# A nanobody against a HIT family hydrolase

The starting design is this nanobody: EVQLVESGGGLVQAGGSLRLSCVASGIIFDKNLFAWYRQPPGNERDWVATILKDKRNSADSVKGRFTVSRDNAKNTLYLQMNSLEPEDTATYYCWDPGNGIWGQGTLVTVSS

Its target is a HIT family hydrolase from Parvibaculaceae: MTWVFWQLAEWRLPQIKAESIAKPSPFETMAEDVWVAQTANAFAIEVVKEKLAPVHLLVISKERYATILDVPPEVRGEMINFAVDLARTYGVADSGFRLTTNTNPQGAQTVYHVHIHVIGGRQMGWLG

Predicted starting complex, target first:
């Protein structure tokens, strides 16, 4: 049962991509009052449900790009710099934090509107 | 059109205090992150402090001595620097990642 479940979940990732692209991004319909910070081309929110760590932010592109591959180089740089500044602001720069952006089905991407997780405030596990 | 102008640098004796100002023009200040960085002579630019709304944090080397603050009515960011040490000698820059701009910097020299 467990092994079959894992295989079925992974097999659905390409279909999840198609479904996500076909409908509005959940990030496009967010009210700006939930943005905790912004730059010219990005904004940040705090993750409040099912947090992965005590500090868990999303840095999200204002323009909808499906994957990091579609993001112009200057906007990619802007998003990374913003994530680092947020990690400093939220007090996880010295203790440690992880930046994660999933890309395409084998990267386990589920929402096709580019976003970078900023995760810190606890001991992270090894990448797997 | 968006500009950052630092002021308040100068020569100060060790143990002294300075307040740096950074006036921002054309910026929506409420949701923008602002930071202070410093570049010691011949060295890389180092992070000093950040402020975002009510959140603030600073580097361990200045914690307890430097305080970042903001006055939204004046579009001004401040760095209060107390108990200055010769190691604090640097050019201090304000940084606005929201617009991708640095100020021109203000020199702080701390003498023994």
């Amino acid at each position: 049962m467990t092994w079959v479940f894992w295989q079925l979940a992974e097999w659905r990732l390409p279909q999840i991509k198609a479904e996500s692209i076909a409908k509005p991004s959940p990030f496009e319909t967010m009210a700006e009052d939930v943005w905790v910070a912004q730059t010219a081309n990005a904004f940040a929110i705090e993750v409040v449900k099912e947090k992965l760590a005590p500090v868990h932010l999303l840095v999200i592109s204002k323009e909808r790009y499906a994957t990091i591959l579609d993001v112009p180089p200057e906007v990619r740089g802007e998003m990374i710099n913003f994530a680092v500044d947020l990690a400093r602001t939220y007090g996880v720069a010295d203790s440690g934090f992880r930046l994660t952006t999933n890309t395409n089905p084998q990267g386990a991407q589920t929402v096709y509107h580019v976003h970078i997780h900023v995760i810190g405030g606890r001991q992270m596990g090894w990448l797997g | 059109e968006v500009q950052l102008v630092e002021s308040g640098g100068g020569l100060v004796q060790a143990g002294g205090s300075l307040r740096l100002s950074c006036v921002a023009s054309g910026i929506i200040f409420d949701k923008n992150l602002f930071a202070w960085y410093r570049q010691p002579p011949g060295n890389e630019r180092d992070w000093v402090a950040t402020i975002l709304k009510d959140k603030r944090n600073s580097a361990d080397s200045v914690k307890g001595r430097f305080t970042v603050s903001r006055d939204n009515a004046k579009n001004t960011l401040y760095l209060q620097m107390n108990s200055l040490e010769p190691e604090d000698t640097a050019t201090y820059y304000c940084w606005d990642p929201g617009n991708g701009i640095w100020g021109q910097g203000t020199l702080v020299t701390v003498s023994s």

All structures and outcomes here come from computation, with nothing measured at the bench. Numbering is sequential along each chain, rather than by an antibody scheme.

The binder's CDR1 and CDR3 hydrogen-bond to the target backbone at Q38 and A40, on and just past a short strand. CDR2 and the framework cover a neighbouring target helix carrying D85, R88 and T89. Each round mutates the template, the best design so far, and only improvements are kept.

## Round 1: L33M and L52F

L33M replaces a leucine lying against target D85 and L86, and L52F one against target A37 and T89. The pair seems strongly unfavorable to predicted binding. No reliable pose emerges, so contacts cannot explain why.

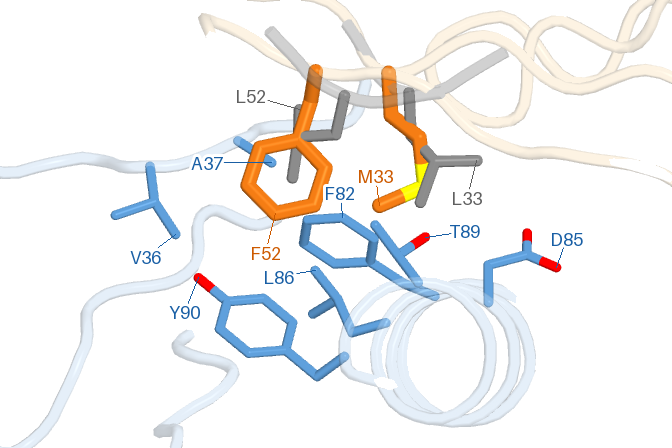
L33M and L52F near target A37, D85 and T89, with old side chains gray, new ones orange and target residues blue. These views use one predicted model apiece and draw its polar contacts as dashes; the discussion ignores those that don't recur across predictions.

## Round 2: L33M and P97F

L33M returns with P97F, and both original residues rest on target D85. After these mutations, the binder is expected to lose affinity. M33 additionally reaches target F82 and F97 stays on D85, but binder W95 loses its hydrogen bond to that aspartate. Added bulk may disturb this polar site.

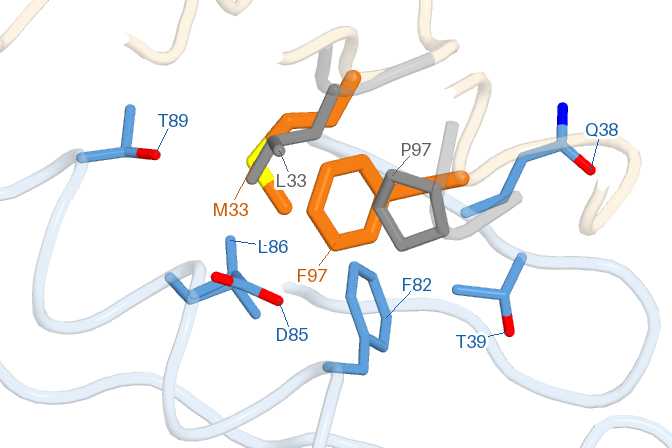
L33M and P97F beside target F82, D85 and L86.

## Round 3: K31R and G100K

K31R alters a lysine that bonds to the target's E32 backbone and touches W35 and A37, while G100K replaces a glycine without steady contacts. Checked in silico, this looks like a downgrade. K100 gains a salt bridge to target E78, but R31 gives up target E32 and A37, and binder W95 loses its bond to target D85. Those losses may outweigh the bridge.

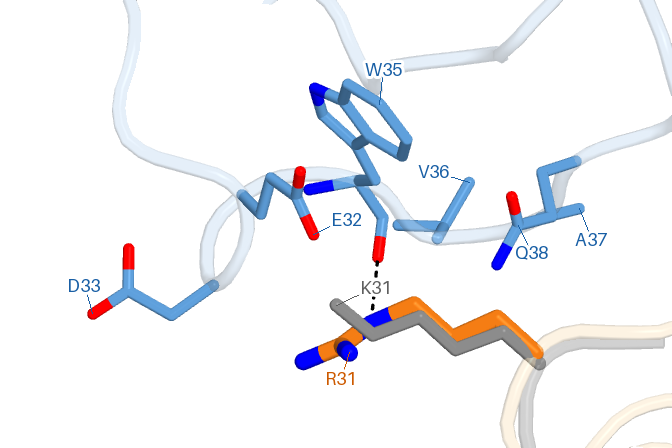
K31R beside target E32, W35 and A37.

## Round 4: K31Q and G98L

K31Q neutralizes the same lysine, and G98L adds a side chain where glycine pairs with the target's A40 backbone. The change seems to help predicted binding, and both mutations enter the template. L98 keeps the backbone bond and covers target Q38 and T39. Q31 has no steady partner, while binder N32 now bonds to the target's Q38 backbone. Leucine's packing is a plausible cause, though it is not tested alone.

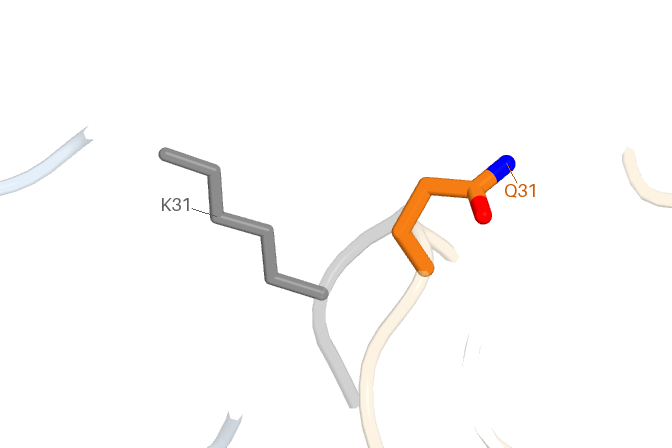
K31Q, with the old binder overlaid on the new pose and no target residue near enough to draw.

## Round 5: L33V and K53F

L33V shortens the leucine on target D85, and K53F replaces a lysine grazing target W35 and V36. In the template, they appear highly unfavorable to modelled binding. The nanobody cannot be placed with confidence, leaving the cause open.

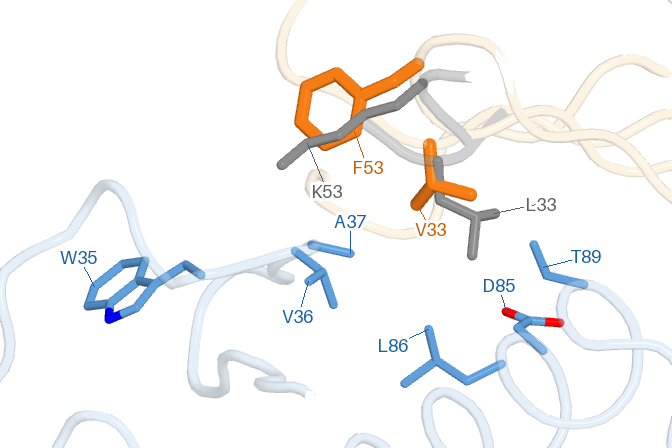
L33V and K53F overlaid on the earlier pose, near target W35, V36 and D85.

## Round 6: L33V and N57P

L33V now accompanies N57P, whose asparagine bonds to the target's R88 backbone and touches T89. Afterwards, predicted affinity falls steeply, with no dependable pose. Proline lacks the side-chain amide and may distort CDR2, but valine is also suspect.

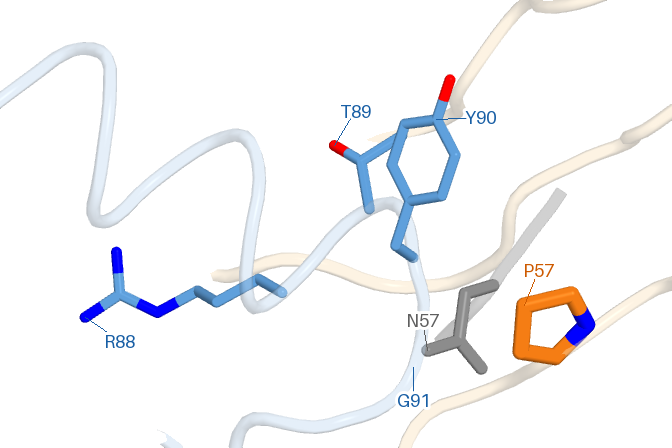
N57P beside target R88, T89 and G91.

## Round 7: N32L and T50M

N32L removes the amide bonded to the target's Q38 backbone, and T50M lengthens a residue on target T89. In silico, this looks like a major downgrade. Without a trustworthy pose, a lost bond and crowding are only guesses.

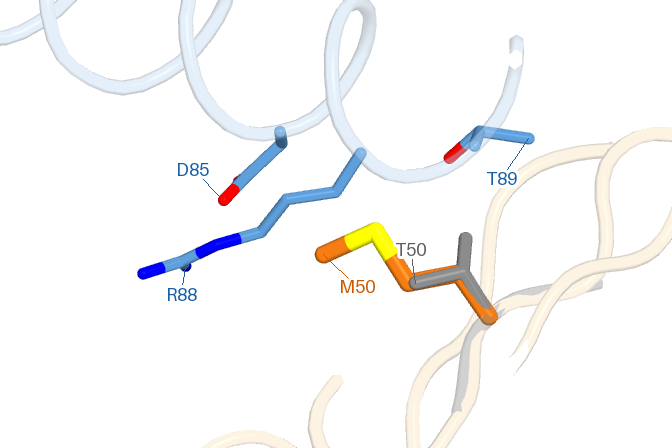
T50M beside target D85, R88 and T89.

## Round 8: K53Y and L98I

K53Y puts a ring where lysine brushes target W35 and V36, and L98I reshapes the side chain on target Q38 and T39. The change seems to hurt predicted binding badly. No convincing complex remains to show which mutation matters.

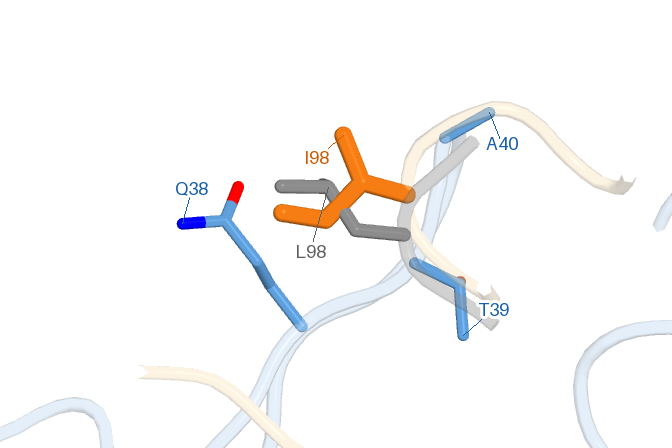
L98I beside target Q38, T39 and A40.

## Round 9: L52D and N57S

L52D places a charge where leucine meets target A37 and T89, and N57S shortens the partner of the target's R88 backbone. Together they seem very unfavorable to computed binding. The pose is uncertain, though burying a carboxylate against methyl groups would probably be costly.

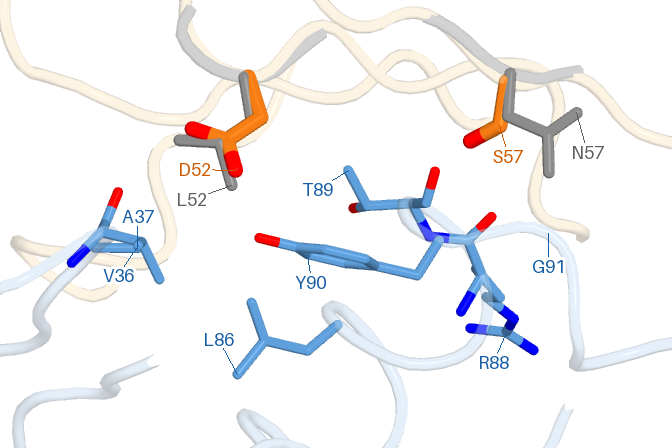
L52D and N57S overlaid on the earlier pose, near target A37, R88 and T89.

## Round 10: N32Y and K55W

N32Y and K55W put large aromatics in place of the asparagine at target Q38 and the lysine along target T89 and Y90. After both, the binder is expected to lose much of its affinity. The rings may not fit, but there is no credible pose to inspect.

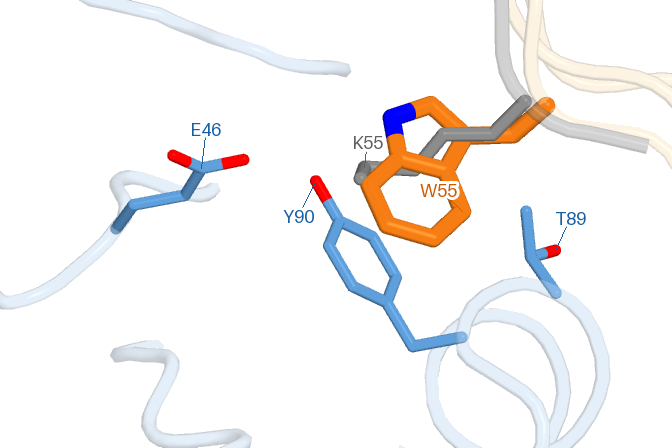
K55W beside target E46, T89 and Y90.

## Round 11: L33I and P97S

L33I moves the branch of the side chain on target D85, and P97S replaces a proline that only skims target Q38 to A40 and D85. Checked computationally, this looks like an upgrade, and both join the template.

I33 touches target A37, F82, D85 and L86, spanning strand and helix, while S97 hydrogen-bonds to target D85. Binder Q31 now bonds to the target backbone at E32 and W35, although binder N32, Y37 and N57 lose earlier hydrogen bonds. Better shape fit and a hydroxyl for the carboxylate could both contribute.

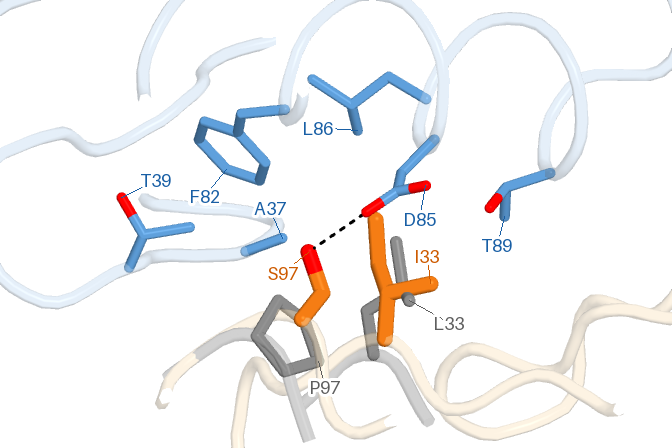
L33I and P97S among target A37, F82, D85 and L86.

## Round 12: L52G and L98V

L52G removes the side chain on target A37 and T89, and L98V trims the one on target Q38 and T39. The change seems to hurt modelled binding greatly. G52 hardly reaches target T89, V98 loses target T39, and binder S97 no longer bonds to target D85. Thinner packing is the likely cost.

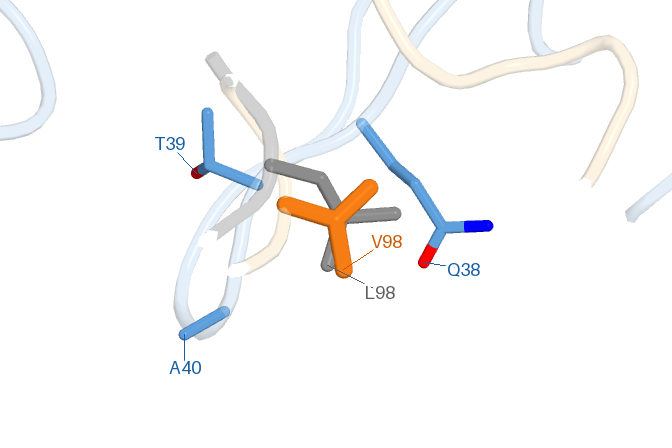
L98V beside target Q38, T39 and A40.

## Round 13: L52E and L98T

L52E and L98T turn those same packing leucines polar. Placed in the template, they seem deeply unfavorable to predicted binding. No pose is secure, but the result fits a need for nonpolar surface at one or both sites.

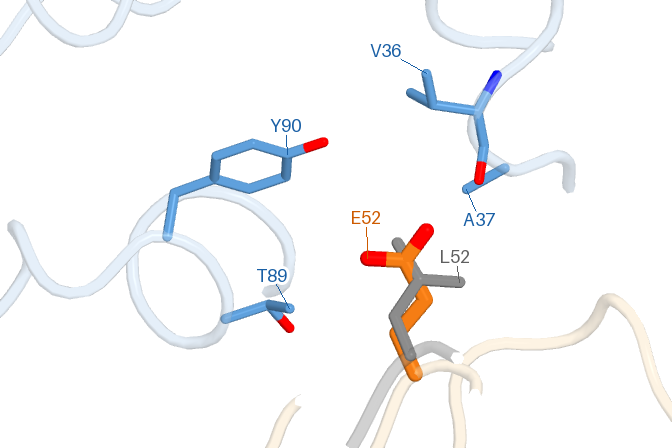
L52E beside target V36, A37 and T89.

## Round 14: L52I and L98E

L52I keeps an aliphatic group on target A37 and T89, while L98E brings an acid to target Q38 and T39. After this pair, computed affinity drops. I52 retains leucine's partners, but E98 loses target Q38, and binder Q31 its bond to target E32. Preserved packing at 52 may be why the loss is milder than in the previous two rounds.

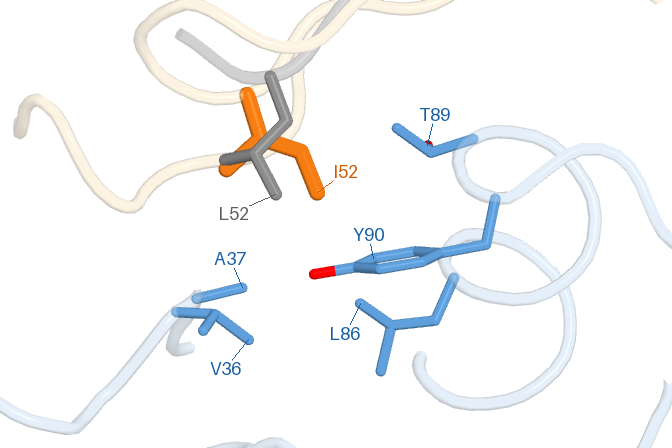
L52I beside target A37, L86 and T89.

## Round 15: Q31K and S97R

Q31K restores lysine where glutamine bonds to target E32, W35 and Q38, and S97R replaces the hydroxyl on target D85. In silico, it looks like a wash, so the template stands. R97 forms a salt bridge with target D85, but binder W95 loses its bond there, as does binder L98 with target A40. Gains and losses may cancel.

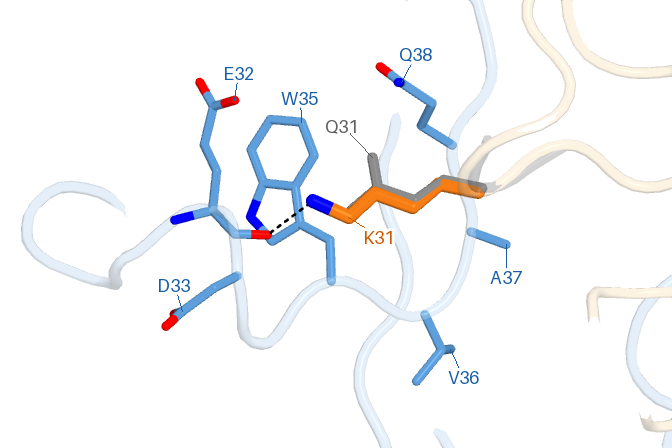
Q31K beside target E32, W35 and Q38.

## Round 16: L52F and A59Y

L52F enlarges the leucine on target A37 and T89, and A59Y an alanine with no steady contact. The change seems to hurt predicted binding severely. Y59 finds no partner and F52 adds target V36, but binder I33 comes off target F82 and D85. The ring may wedge the surfaces apart, consistent with round 1.

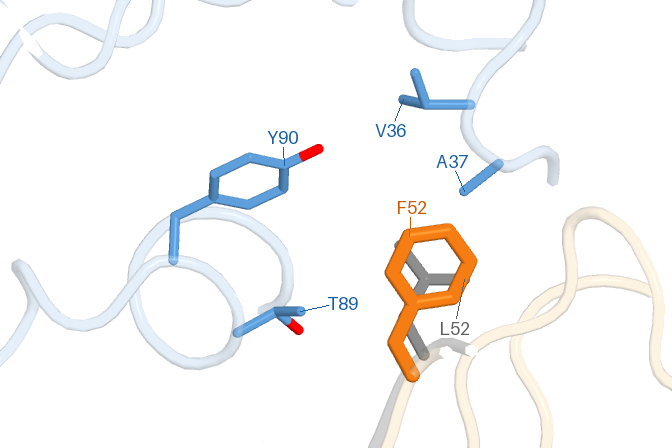
L52F beside target V36, A37 and T89.

## Round 17: Q31S and A59K

Q31S shortens the glutamine reaching target E32 and W35, and A59K charges the unengaged alanine. They seem strongly unfavorable to modelled binding. S31 holds target A37 and Q38 but loses E32 and W35, and K59 makes no lasting contact. Lost reach is the likelier explanation.

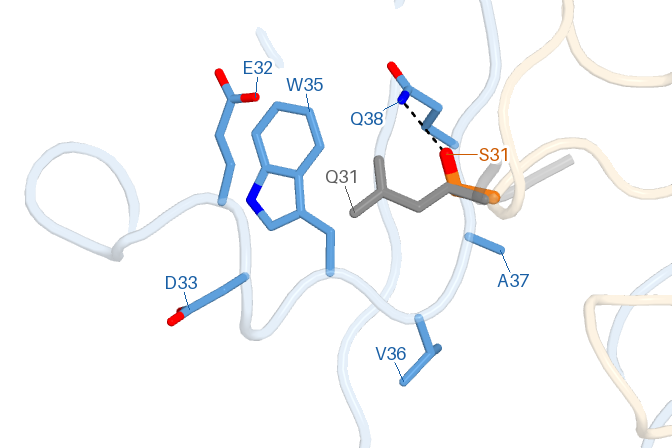
Q31S beside target E32, W35 and Q38.

## Round 18: Q31D and N57S

Q31D swaps that glutamine for a short acid, and N57S alters the asparagine now bonded to the target's T89 backbone. Afterwards, expected affinity is much lower. S57 bonds to the target's R88 backbone instead, while D31 loses target E32 and W35. Aspartate cannot donate to backbone carbonyls, and target E32 and D33 may repel it.

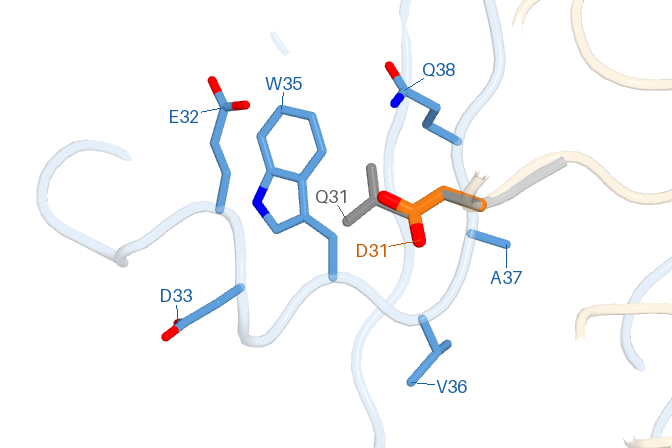
Q31D beside target E32, D33 and W35.

## Round 19: T50S and K55L

T50S takes a methyl from the residue on target T89, and K55L replaces the lysine along target T89 and Y90. Checked in silico, this looks like an upgrade, and both are kept. Each holds its partners, while binder L52 gains target V36 and binder N57 settles against target T89 and G91. Binder W95 and S97 lose their bonds to target D85, so closer CDR2 packing may more than compensate.

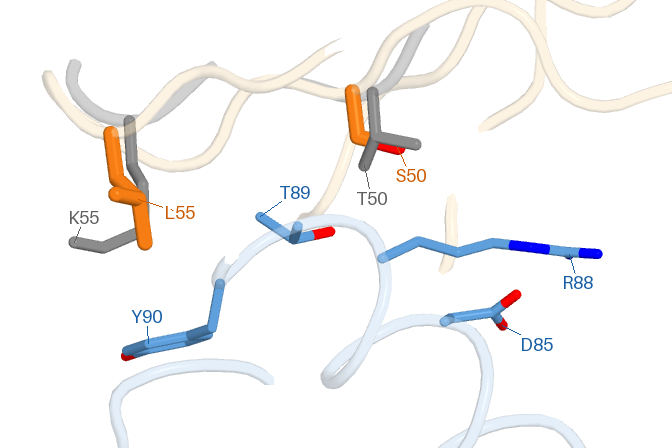
T50S and K55L beside target R88, T89 and Y90.

## The resulting design

The best design carries K31Q, L33I, T50S, K55L, P97S and G98L: EVQLVESGGGLVQAGGSLRLSCVASGIIFDQNIFAWYRQPPGNERDWVASILKDLRNSADSVKGRFTVSRDNAKNTLYLQMNSLEPEDTATYYCWDSLNGIWGQGTLVTVSS

Its modelled interface is confident, and it is predicted to bind far better than the start.

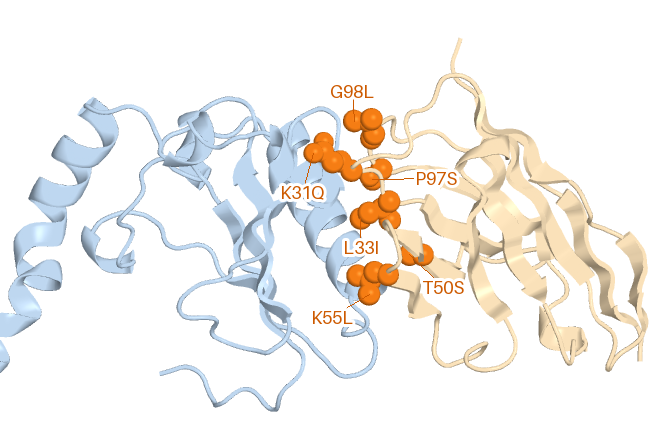
The whole final complex, target pale blue and binder pale orange, with mutated side chains as orange spheres.

## What this target wants

Because mutations came in pairs, preferences at single positions are inferences. Along the target strand, the predictions favor a long hydrogen-bond donor at binder position 31, such as glutamine, and leucine at 98 against target Q38. Between strand and helix they favor medium aliphatic side chains, isoleucine at 33 and leucine at 52.

Around target T89, the favored binder set is a small S50, a nonpolar L55 and a hydrogen-bonding N57. A small polar serine suits position 97, while binder Y37 and W47 meet target R88 and binder W95 covers target D85.

The predictions argue against rings, acids or glycine at binder position 52, short residues at 31, valine or methionine at 33, and beta-branched or acidic residues at 98. Designs with new salt bridges show no net predicted gain, so close packing and hydrogen bonds to the target backbone look like the better investment.